Mutations in a minibinder against a Chryseobacterium sensory transduction regulator

The target was a sensory transduction regulator from Chryseobacterium.

Target sequence: MKTKFLTLLLVGFFANFWTAQTLVKPADFKLSALTSYLKGKGYTILEETPEYIEVKTKNNADVFLDVDVKKQVIYYSSNILVNTSASRDKIREYIEMVNDKIPMFSVVYVPEKQKAMFQYSFWIKYGFTYESFEDSLSEFGLYVGDALDLDKEQKILQ

Starting binder sequence: MSLLERARAEAEEFAKNYAGDNVLAISVHVKREGPGHYKVYYRLRYRDEDGREKRLFFYELVKVN

Here is the predicted structure of the unmutated complex.
Amino acid sequence: MKTKFLTLLLVGFFANFWTAQTLVKPADFKLSALTSYLKGKGYTILEETPEYIEVKTKNNADVFLDVDVKKQVIYYSSNILVNTSASRDKIREYIEMVNDKIPMFSVVYVPEKQKAMFQYSFWIKYGFTYESFEDSLSEFGLYVGDALDLDKEQKILQ
Amino acid sequence: MSLLERARAEAEEFAKNYAGDNVLAISVHVKREGPGHYKVYYRLRYRDEDGREKRLFFYELVKVN
């Protein structure tokens, strides 16, 4: 009985190990590998440089992935134009509402460019999996969508 | 002056107006989308009033006639 249970436990352990996601350590991180992963999953890469990429998510958001190798962070951002008819006070109210209701990311207004910029940070300092990265990218796109839904009648954002 | 040179100068002016002495870095990248059509990427790193490092990253579409 102990030998058969041990064999079953070892088989179960190895099977779980073989289905486990691969940990990417920060020393092994390459932006080109992220790009290749996303392409293999059917994402569109809109632009690629040594330090950042622009990708279109499955829900059609354009997202910048900007790598800070010193801090071992990938910064996500997405930009949306602000309506020229929207008052500064209404824009501020919208920004405050989004930051209050969707605490998983932040939004800032850049008046010189008439843009609302949605931002998120994905830490890679202790390692990550490509699956967790893809999940976080997908969630970011959904949160941008949620922020757009808070703009009733599209009065603030274009 | 080339498109890249103009875009870099404009980016530097924007960075100074936006973050003043708190600008840490700015970079510009130009992608040609077609004849006379460009996508100009702007990347600003700056320090906010609480001393935290922040980033702006966006693009503009530029048509050159």
């Amino acid at each position: 009985m102990k030998t058969k249970f041990l064999t079953l436990l070892l088989v179960g352990f190895f099977a779980n190990f073989w289905t486990a996601q691969t940990l990417v350590k920060p020393a092994d991180f390459k932006l080109s590998a992220l790009t290749s992963y996303l392409k293999g999953k059917g994402y569109t890469i809109l632009e690629e440089t040594p330090e950042y990429i622009e990708v279109k998510t499955k829900n059609n958001a354009d997202v910048f992935l900007d790598v800070d190798v010193k801090k071992q962070v990938i910064y996500y951002s997405s930009n949306i134009l602000v309506n020229t008819s929207a008052s500064r006070d209404k824009i501020r109210e919208y920004i405050e509402m989004v930051n209050d209701k969707i605490p998983m990311f932040s939004v800032v207004y850049v008046p010189e460019k008439q843009k609302a910029m949605f931002q998120y940070s994905f830490w890679i300092k202790y390692g990550f999996t490509y699956e967790s990265f893809e999940d976080s990218l997908s969630e970011f796109g959904l949160y941008v969508g949620d922020a757009l839904d808070l703009d009733k009648e599209q009065k603030i954002l274009q | 002056m080339s498109l890249l040179e103009r875009a870099r100068a404009e980016a530097e002016e924007f960075a100074k107006n936006y973050a003043g002495d708190n600008v840490l870095a700015i970079s510009v990248h130009v992608k040609r989308e077609g004849p006379g059509h460009y996508k100009v990427y702007y990347r600003l790193r700056y320090r906010d009033e609480d001393g935290r490092e922040k980033r702006l990253f966006f693009y503009e579409l530029v048509k050159v006639n």

All structures and binding outcomes here were predicted by computation, and none was measured.

Mutant 1. Asn17Arg replaced a residue on the binder's helix that had no consistent contact with the target. Predicted binding was essentially unchanged, and the starting design remained the running best. The arginine formed a salt bridge with target Glu112, and binder Tyr41 picked up packing against target Glu54. The new charge pair may have done little more than repay the cost of displacing water.

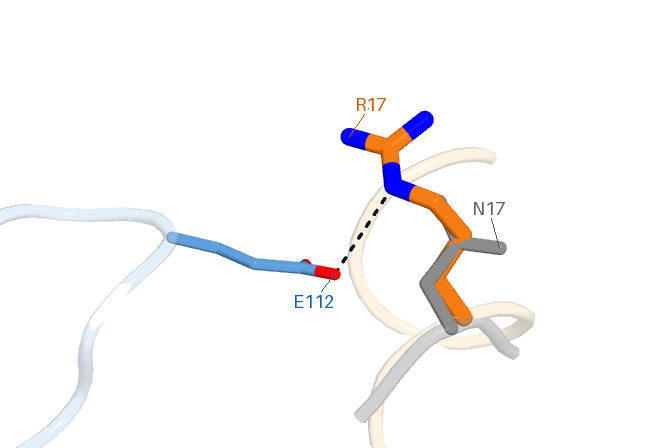
Asn17Arg is shown near target Glu112, with the old side chain gray, the new one orange and target residues blue. Dashes in these pictures mark polar contacts in a single prediction; the description keeps to bonds found in a majority of the models.

Mutant 2. Arg43Val, on the binder's second strand, removed an arginine that formed salt bridges with target Glu51 and Asp66. The mutant was predicted to bind worse. It could not be placed reliably on the target, but a short, uncharged valine presumably left both carboxylates without this partner.

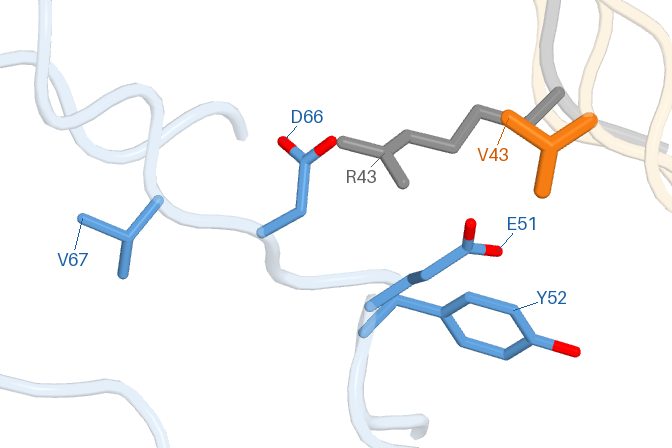
Arg43Val is shown with target Glu51, Tyr52 and Asp66.

Mutant 3. Lys39Arg exchanged one positive side chain for another on the second strand, where the lysine paired with target Glu54. The calculation rated the two designs about equally, so lysine stayed. The arginine only grazed Glu54, suggesting that the original salt bridge contributed little.

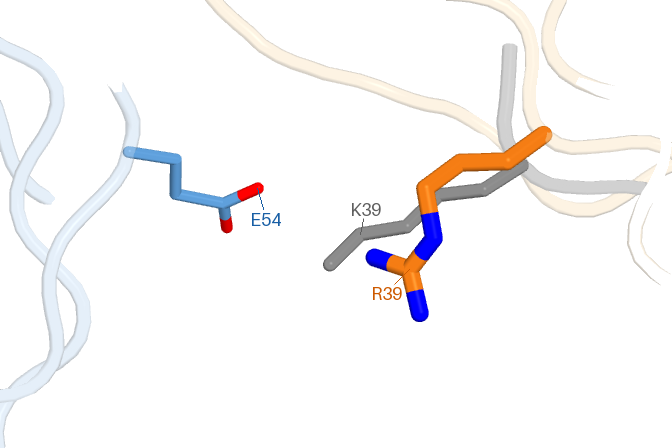
Lys39Arg is shown beside target Glu54.

Mutant 4. Phe14Tyr on the helix came with Phe58Glu on the third strand. Binder Phe14 had rested against target Val110, Glu112 and Lys113, and Phe58 against target Lys113 and Lys115. Predicted binding was far weaker, and no dependable pose emerged. Both mutations added polarity where a ring had provided packing, and either could have been responsible.

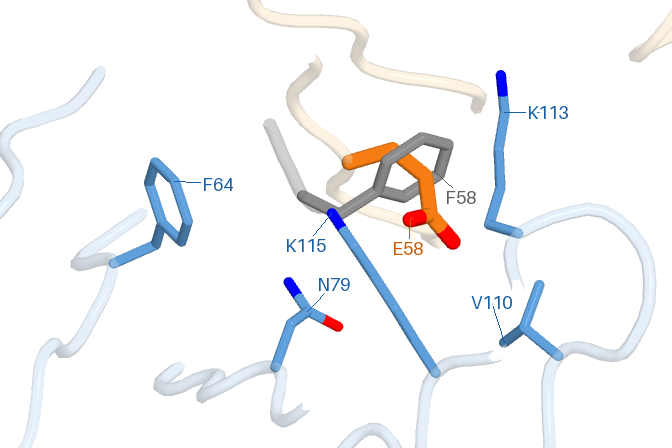
Phe58Glu is shown with target Val110, Lys113 and Lys115.

Mutant 5. Glu60Arg reversed the charge of a third-strand residue that formed a salt bridge with target Lys113. The calculation strongly disfavored it. Its bound arrangement was uncertain, though repulsion between the arginine and the target's lysine was a plausible cause.

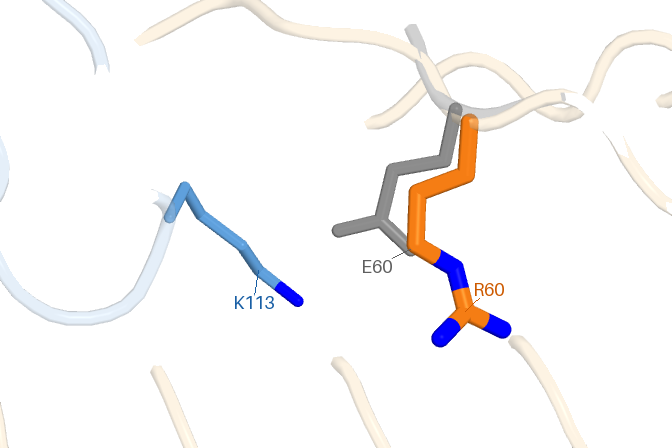
Glu60Arg is overlaid on the earlier design's pose beside target Lys113.

Mutant 6. Lys31Trp altered the first strand, where the lysine hydrogen-bonded to the backbone of target Leu46 and paired with target Glu47. Predicted affinity was much lower, with no trustworthy placement of the binder. Tryptophan lacks the charge, and its rigid ring may also have fitted poorly where a flexible chain had been.

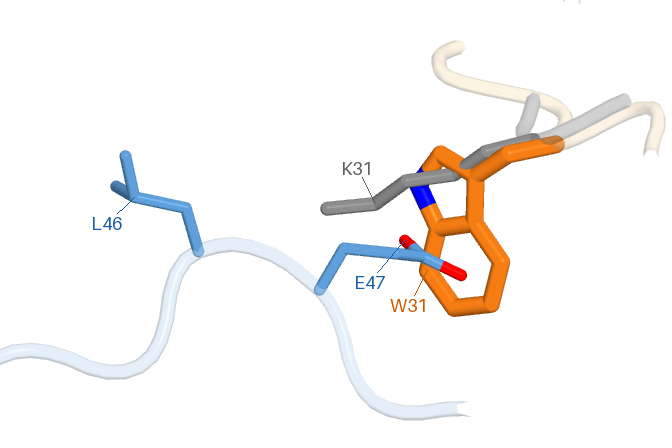
Lys31Trp is shown with target Leu46 and Glu47.

Mutant 7. Lys31Asn replaced the same lysine, while Tyr59Trp enlarged a third-strand ring that lay against target Phe64. The pair was inferior by the score. Binder Asn31 hydrogen-bonded to target Glu47 but lacked the salt bridge and the bond to Leu46. Binder Trp59 preserved the Phe64 contact and a backbone hydrogen bond to target Lys115. The lost contacts pointed toward position 31, although neither mutation was tested alone.

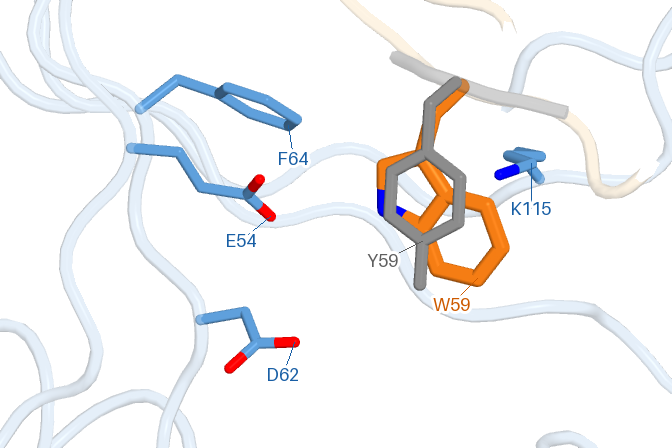
Tyr59Trp is shown with target Glu54, Asp62, Phe64 and Lys115.

Mutant 8. Leu56Phe put a ring on the third strand where leucine sat against target Val110 and Met117. Predicted binding was weaker. Phenylalanine kept both partners, but elsewhere binder Glu53 lost its salt bridge to target Lys71, binder Glu60 lost packing against target Lys113, and binder Tyr41 traded packing against target Tyr52 for Glu54. The extra bulk may have nudged the binder out of position.

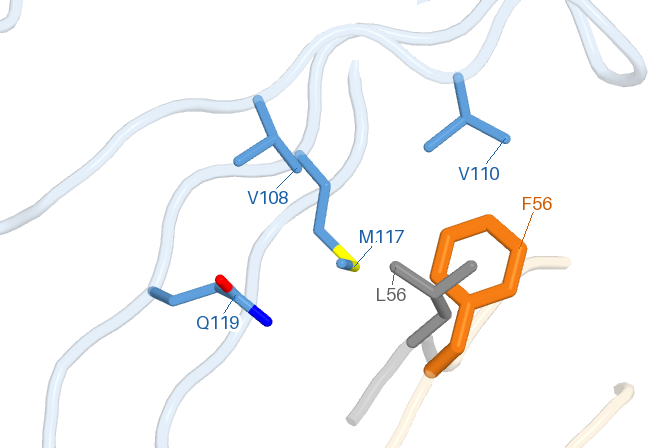
Leu56Phe is shown with target Val108, Val110, Met117 and Gln119.

Mutant 9. Arg43Lys conserved the positive charge that paired with target Glu51 and Asp66. Predicted affinity was lower, and the pose was unresolved. Since valine and lysine both fell short, this position probably depended on arginine's reach and its broad guanidinium group, which can engage two carboxylates at once.

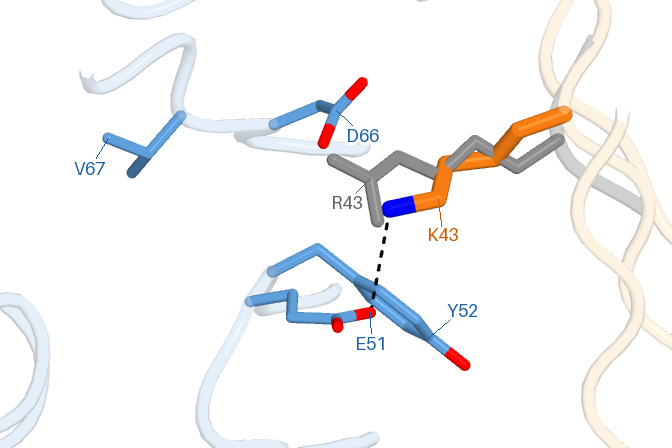
Arg43Lys is shown with target Glu51, Tyr52 and Asp66.

Mutant 10. Arg55Val shortened a third-strand residue that formed salt bridges with target Asp66 and Asp68, leaned on Tyr75 and made a backbone hydrogen bond to Gln119. The calculation disfavored the mutant and gave no reliable complex. Valine suits a strand, but that probably could not offset the loss of a long cation facing an acidic patch.

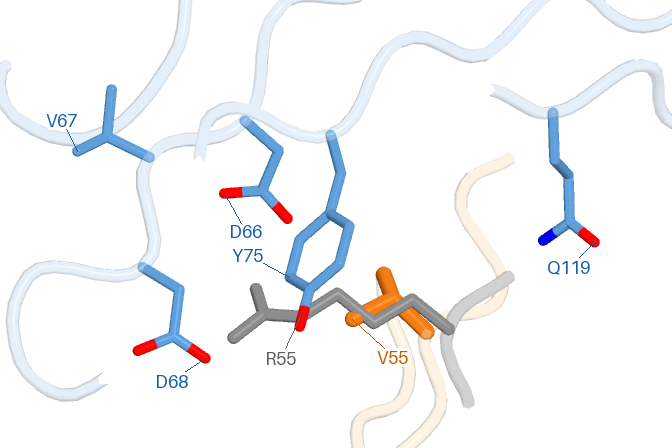
Arg55Val is shown with target Asp66, Asp68, Tyr75 and Gln119.

Mutant 11. Arg43Tyr and Phe58Arg together replaced the partner of target Glu51 and Asp66 and the ring beside target Lys113 and Lys115. This mutant was predicted to bind far worse, and its contacts could not be assigned. Losing Arg43 had already proved costly, and a positive charge near two lysines may have added to the penalty.

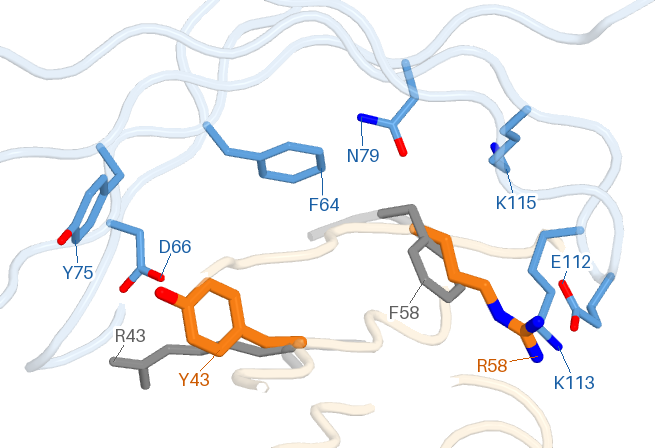
Arg43Tyr and Phe58Arg are overlaid on the earlier design's pose with target Asp66, Tyr75, Lys113 and Lys115.

Mutant 12. Phe57Val trimmed a third-strand residue that nestled against target Tyr52, Phe64 and Asp66 and made a backbone hydrogen bond to Asn79. The result was greatly inferior by the score. No convincing pose was found, but valine was probably too short to cover the target's aromatic patch.

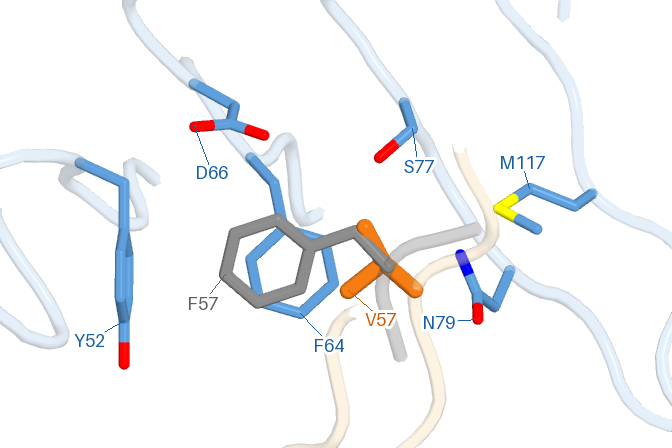
Phe57Val is overlaid on the earlier design's pose with target Tyr52, Phe64, Asp66 and Asn79.

Mutant 13. Phe58Leu substituted a smaller hydrophobic side chain for the ring against target Lys113 and Lys115. Predicted binding was stronger, and this became the running best. Leucine retained both lysine contacts and also reached target Asn79 and Met117, while binder Tyr59 gained contact with Asn79. The branched side chain may have let the strand settle more closely.

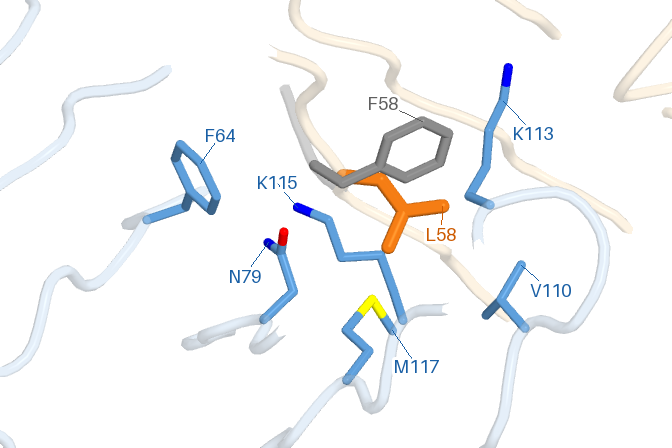
Phe58Leu is shown with target Asn79, Lys113, Lys115 and Met117.

Mutant 14. Asn17Arg and Phe57Leu were added to the Leu58 design, in which binder Asn17 brushed target Glu112 and Phe57 lay against target Tyr52, Phe64 and Asp66. The calculation favored the pair, and both were carried forward. Arg17 likewise only skimmed Glu112, and Leu57 kept the ring's partners and the backbone bond. Binder Arg55 gained packing against target Asp66, while binder His29 lost contact with target Tyr52. Asn17Arg had been neutral earlier, hinting at a role for leucine, but the contacts offered no clear explanation and neither mutation was isolated in this background.

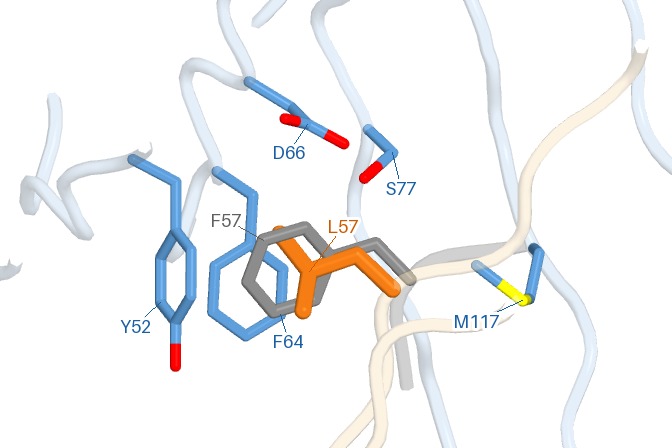
Phe57Leu is shown with target Tyr52, Phe64 and Asp66.

Mutant 15. Leu58Phe restored the original ring where leucine now touched target Lys113 and Met117. Predicted affinity was about the same, so the running best kept leucine. The ring met target Lys113 and Lys115, and binder Tyr59 lost contact with target Asn79. Leucine's earlier advantage apparently depended on its surroundings, perhaps on the neighboring residue at binder position 57.

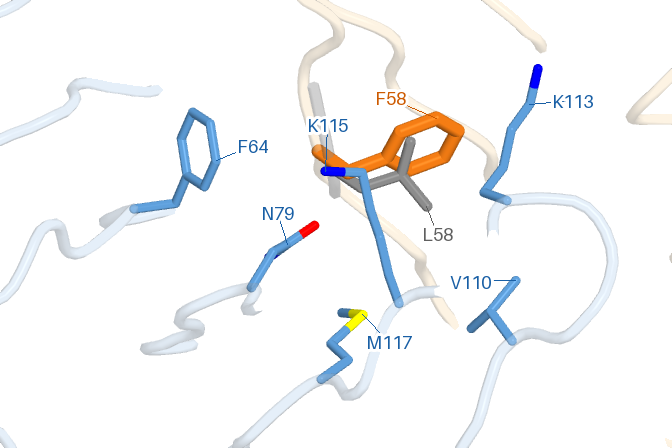
Leu58Phe is shown with target Asn79, Lys113, Lys115 and Met117.

Mutant 16. Arg17Gly removed a helix side chain that made only glancing contact with target Glu112. Predicted binding was much weaker, with no well-defined pose. So faint a contact hardly explained the drop. Because asparagine had been tolerated here, a likelier cause was glycine's flexibility destabilizing the helix.

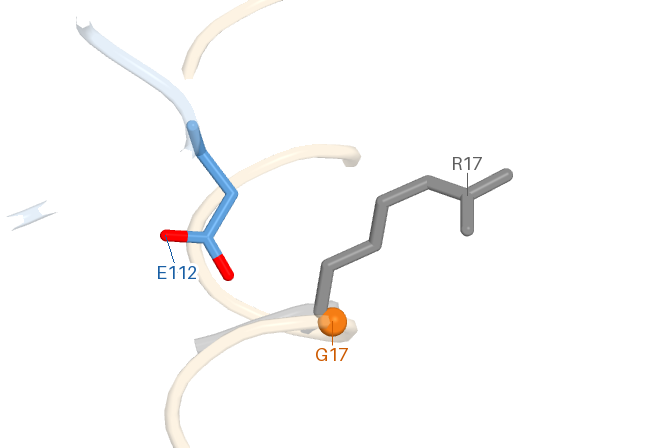
Arg17Gly is overlaid on the earlier design's pose near target Glu112.

Mutant 17. Leu58Trp introduced a large ring in place of the leucine touching target Lys113 and Met117. The mutant was predicted to bind better and became the running best. Tryptophan lay against target Lys113 and Lys115, possibly covering more of their hydrocarbon stems. Binder Arg17 gained a salt bridge to target Glu112, and binder Tyr41 packed against target Glu54. Meanwhile, binder Lys31 lost its salt bridge to target Glu47, and binder Arg55 and Tyr59 lost packing against target Asp68 and Phe64, respectively, so the benefit may have reflected a wider adjustment.

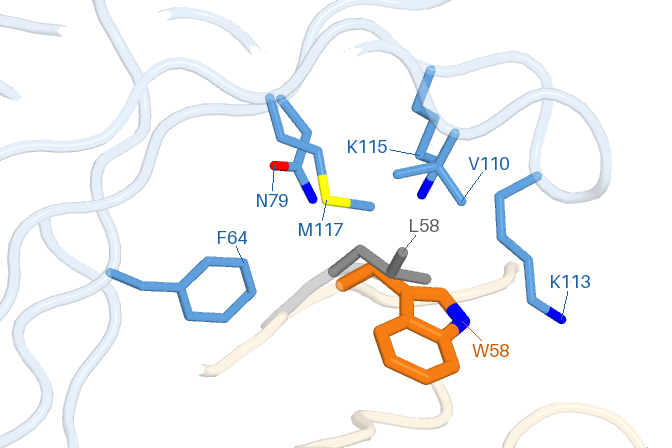
Leu58Trp is shown with target Lys113, Lys115 and Met117.

Mutant 18. Arg55Leu and Leu57Pro changed the third-strand residues that paired with target Asp66 and Asp68 and covered target Tyr52 and Phe64, respectively. Predicted affinity was far lower, and the binder's placement was uncertain. Leucine cannot form salt bridges, while proline lacks an amide hydrogen and may have distorted the strand near its bond to target Asn79. Their effects could not be separated.

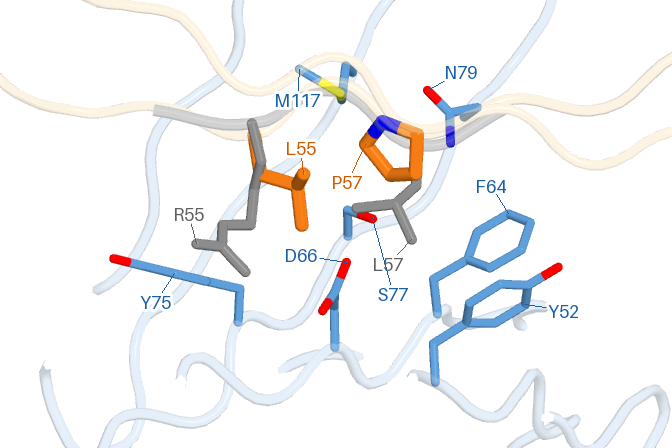
Arg55Leu and Leu57Pro are shown with target Tyr52, Phe64, Asp66, Tyr75 and Asn79.

The best design overall was mutant 17, which differed from the start by Asn17Arg, Phe57Leu and Phe58Trp. It was predicted to bind far better than the starting design, and its interface was modelled with confidence.

Final binder sequence: MSLLERARAEAEEFAKRYAGDNVLAISVHVKREGPGHYKVYYRLRYRDEDGREKRLLWYELVKVN

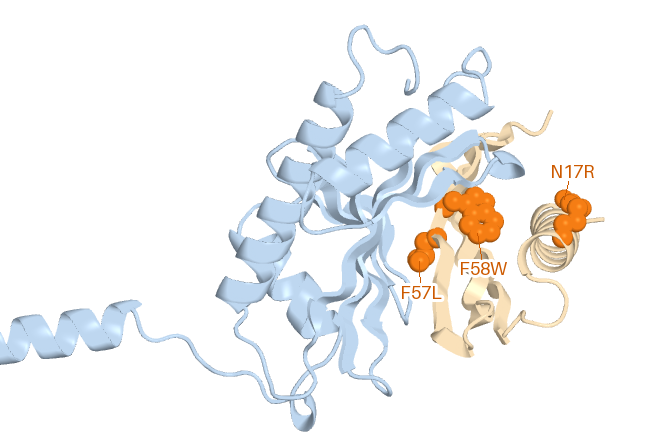
The final complex is shown with the target pale blue, the binder pale orange and the side chains that differ from the start as orange spheres.

The predictions favored a binder whose third strand made backbone hydrogen bonds to target Gln119, Asn79 and Lys115 and carried hydrophobic side chains of suitable size. Binder position 56 preferred leucine to phenylalanine, and position 57 accepted leucine or phenylalanine but not valine. Position 58 accepted phenylalanine or leucine and did best with tryptophan, even though it faced two lysines.

Around this core, the calculation favored arginine at binder positions 43 and 55, facing target Glu51, Asp66 and Asp68, and lysine at position 31, near target Glu47. Binder position 39 took lysine or arginine equally well. Binder Phe14, His29 and Tyr41 also contacted the target, but none was mutated alone. The changes to avoid, by these predictions, were replacing Lys31, Arg43 or Arg55, reversing the charge at position 60, and putting glycine at position 17. Charged residues at 58 and proline at 57 also looked unfavorable, though they appeared only in double mutants.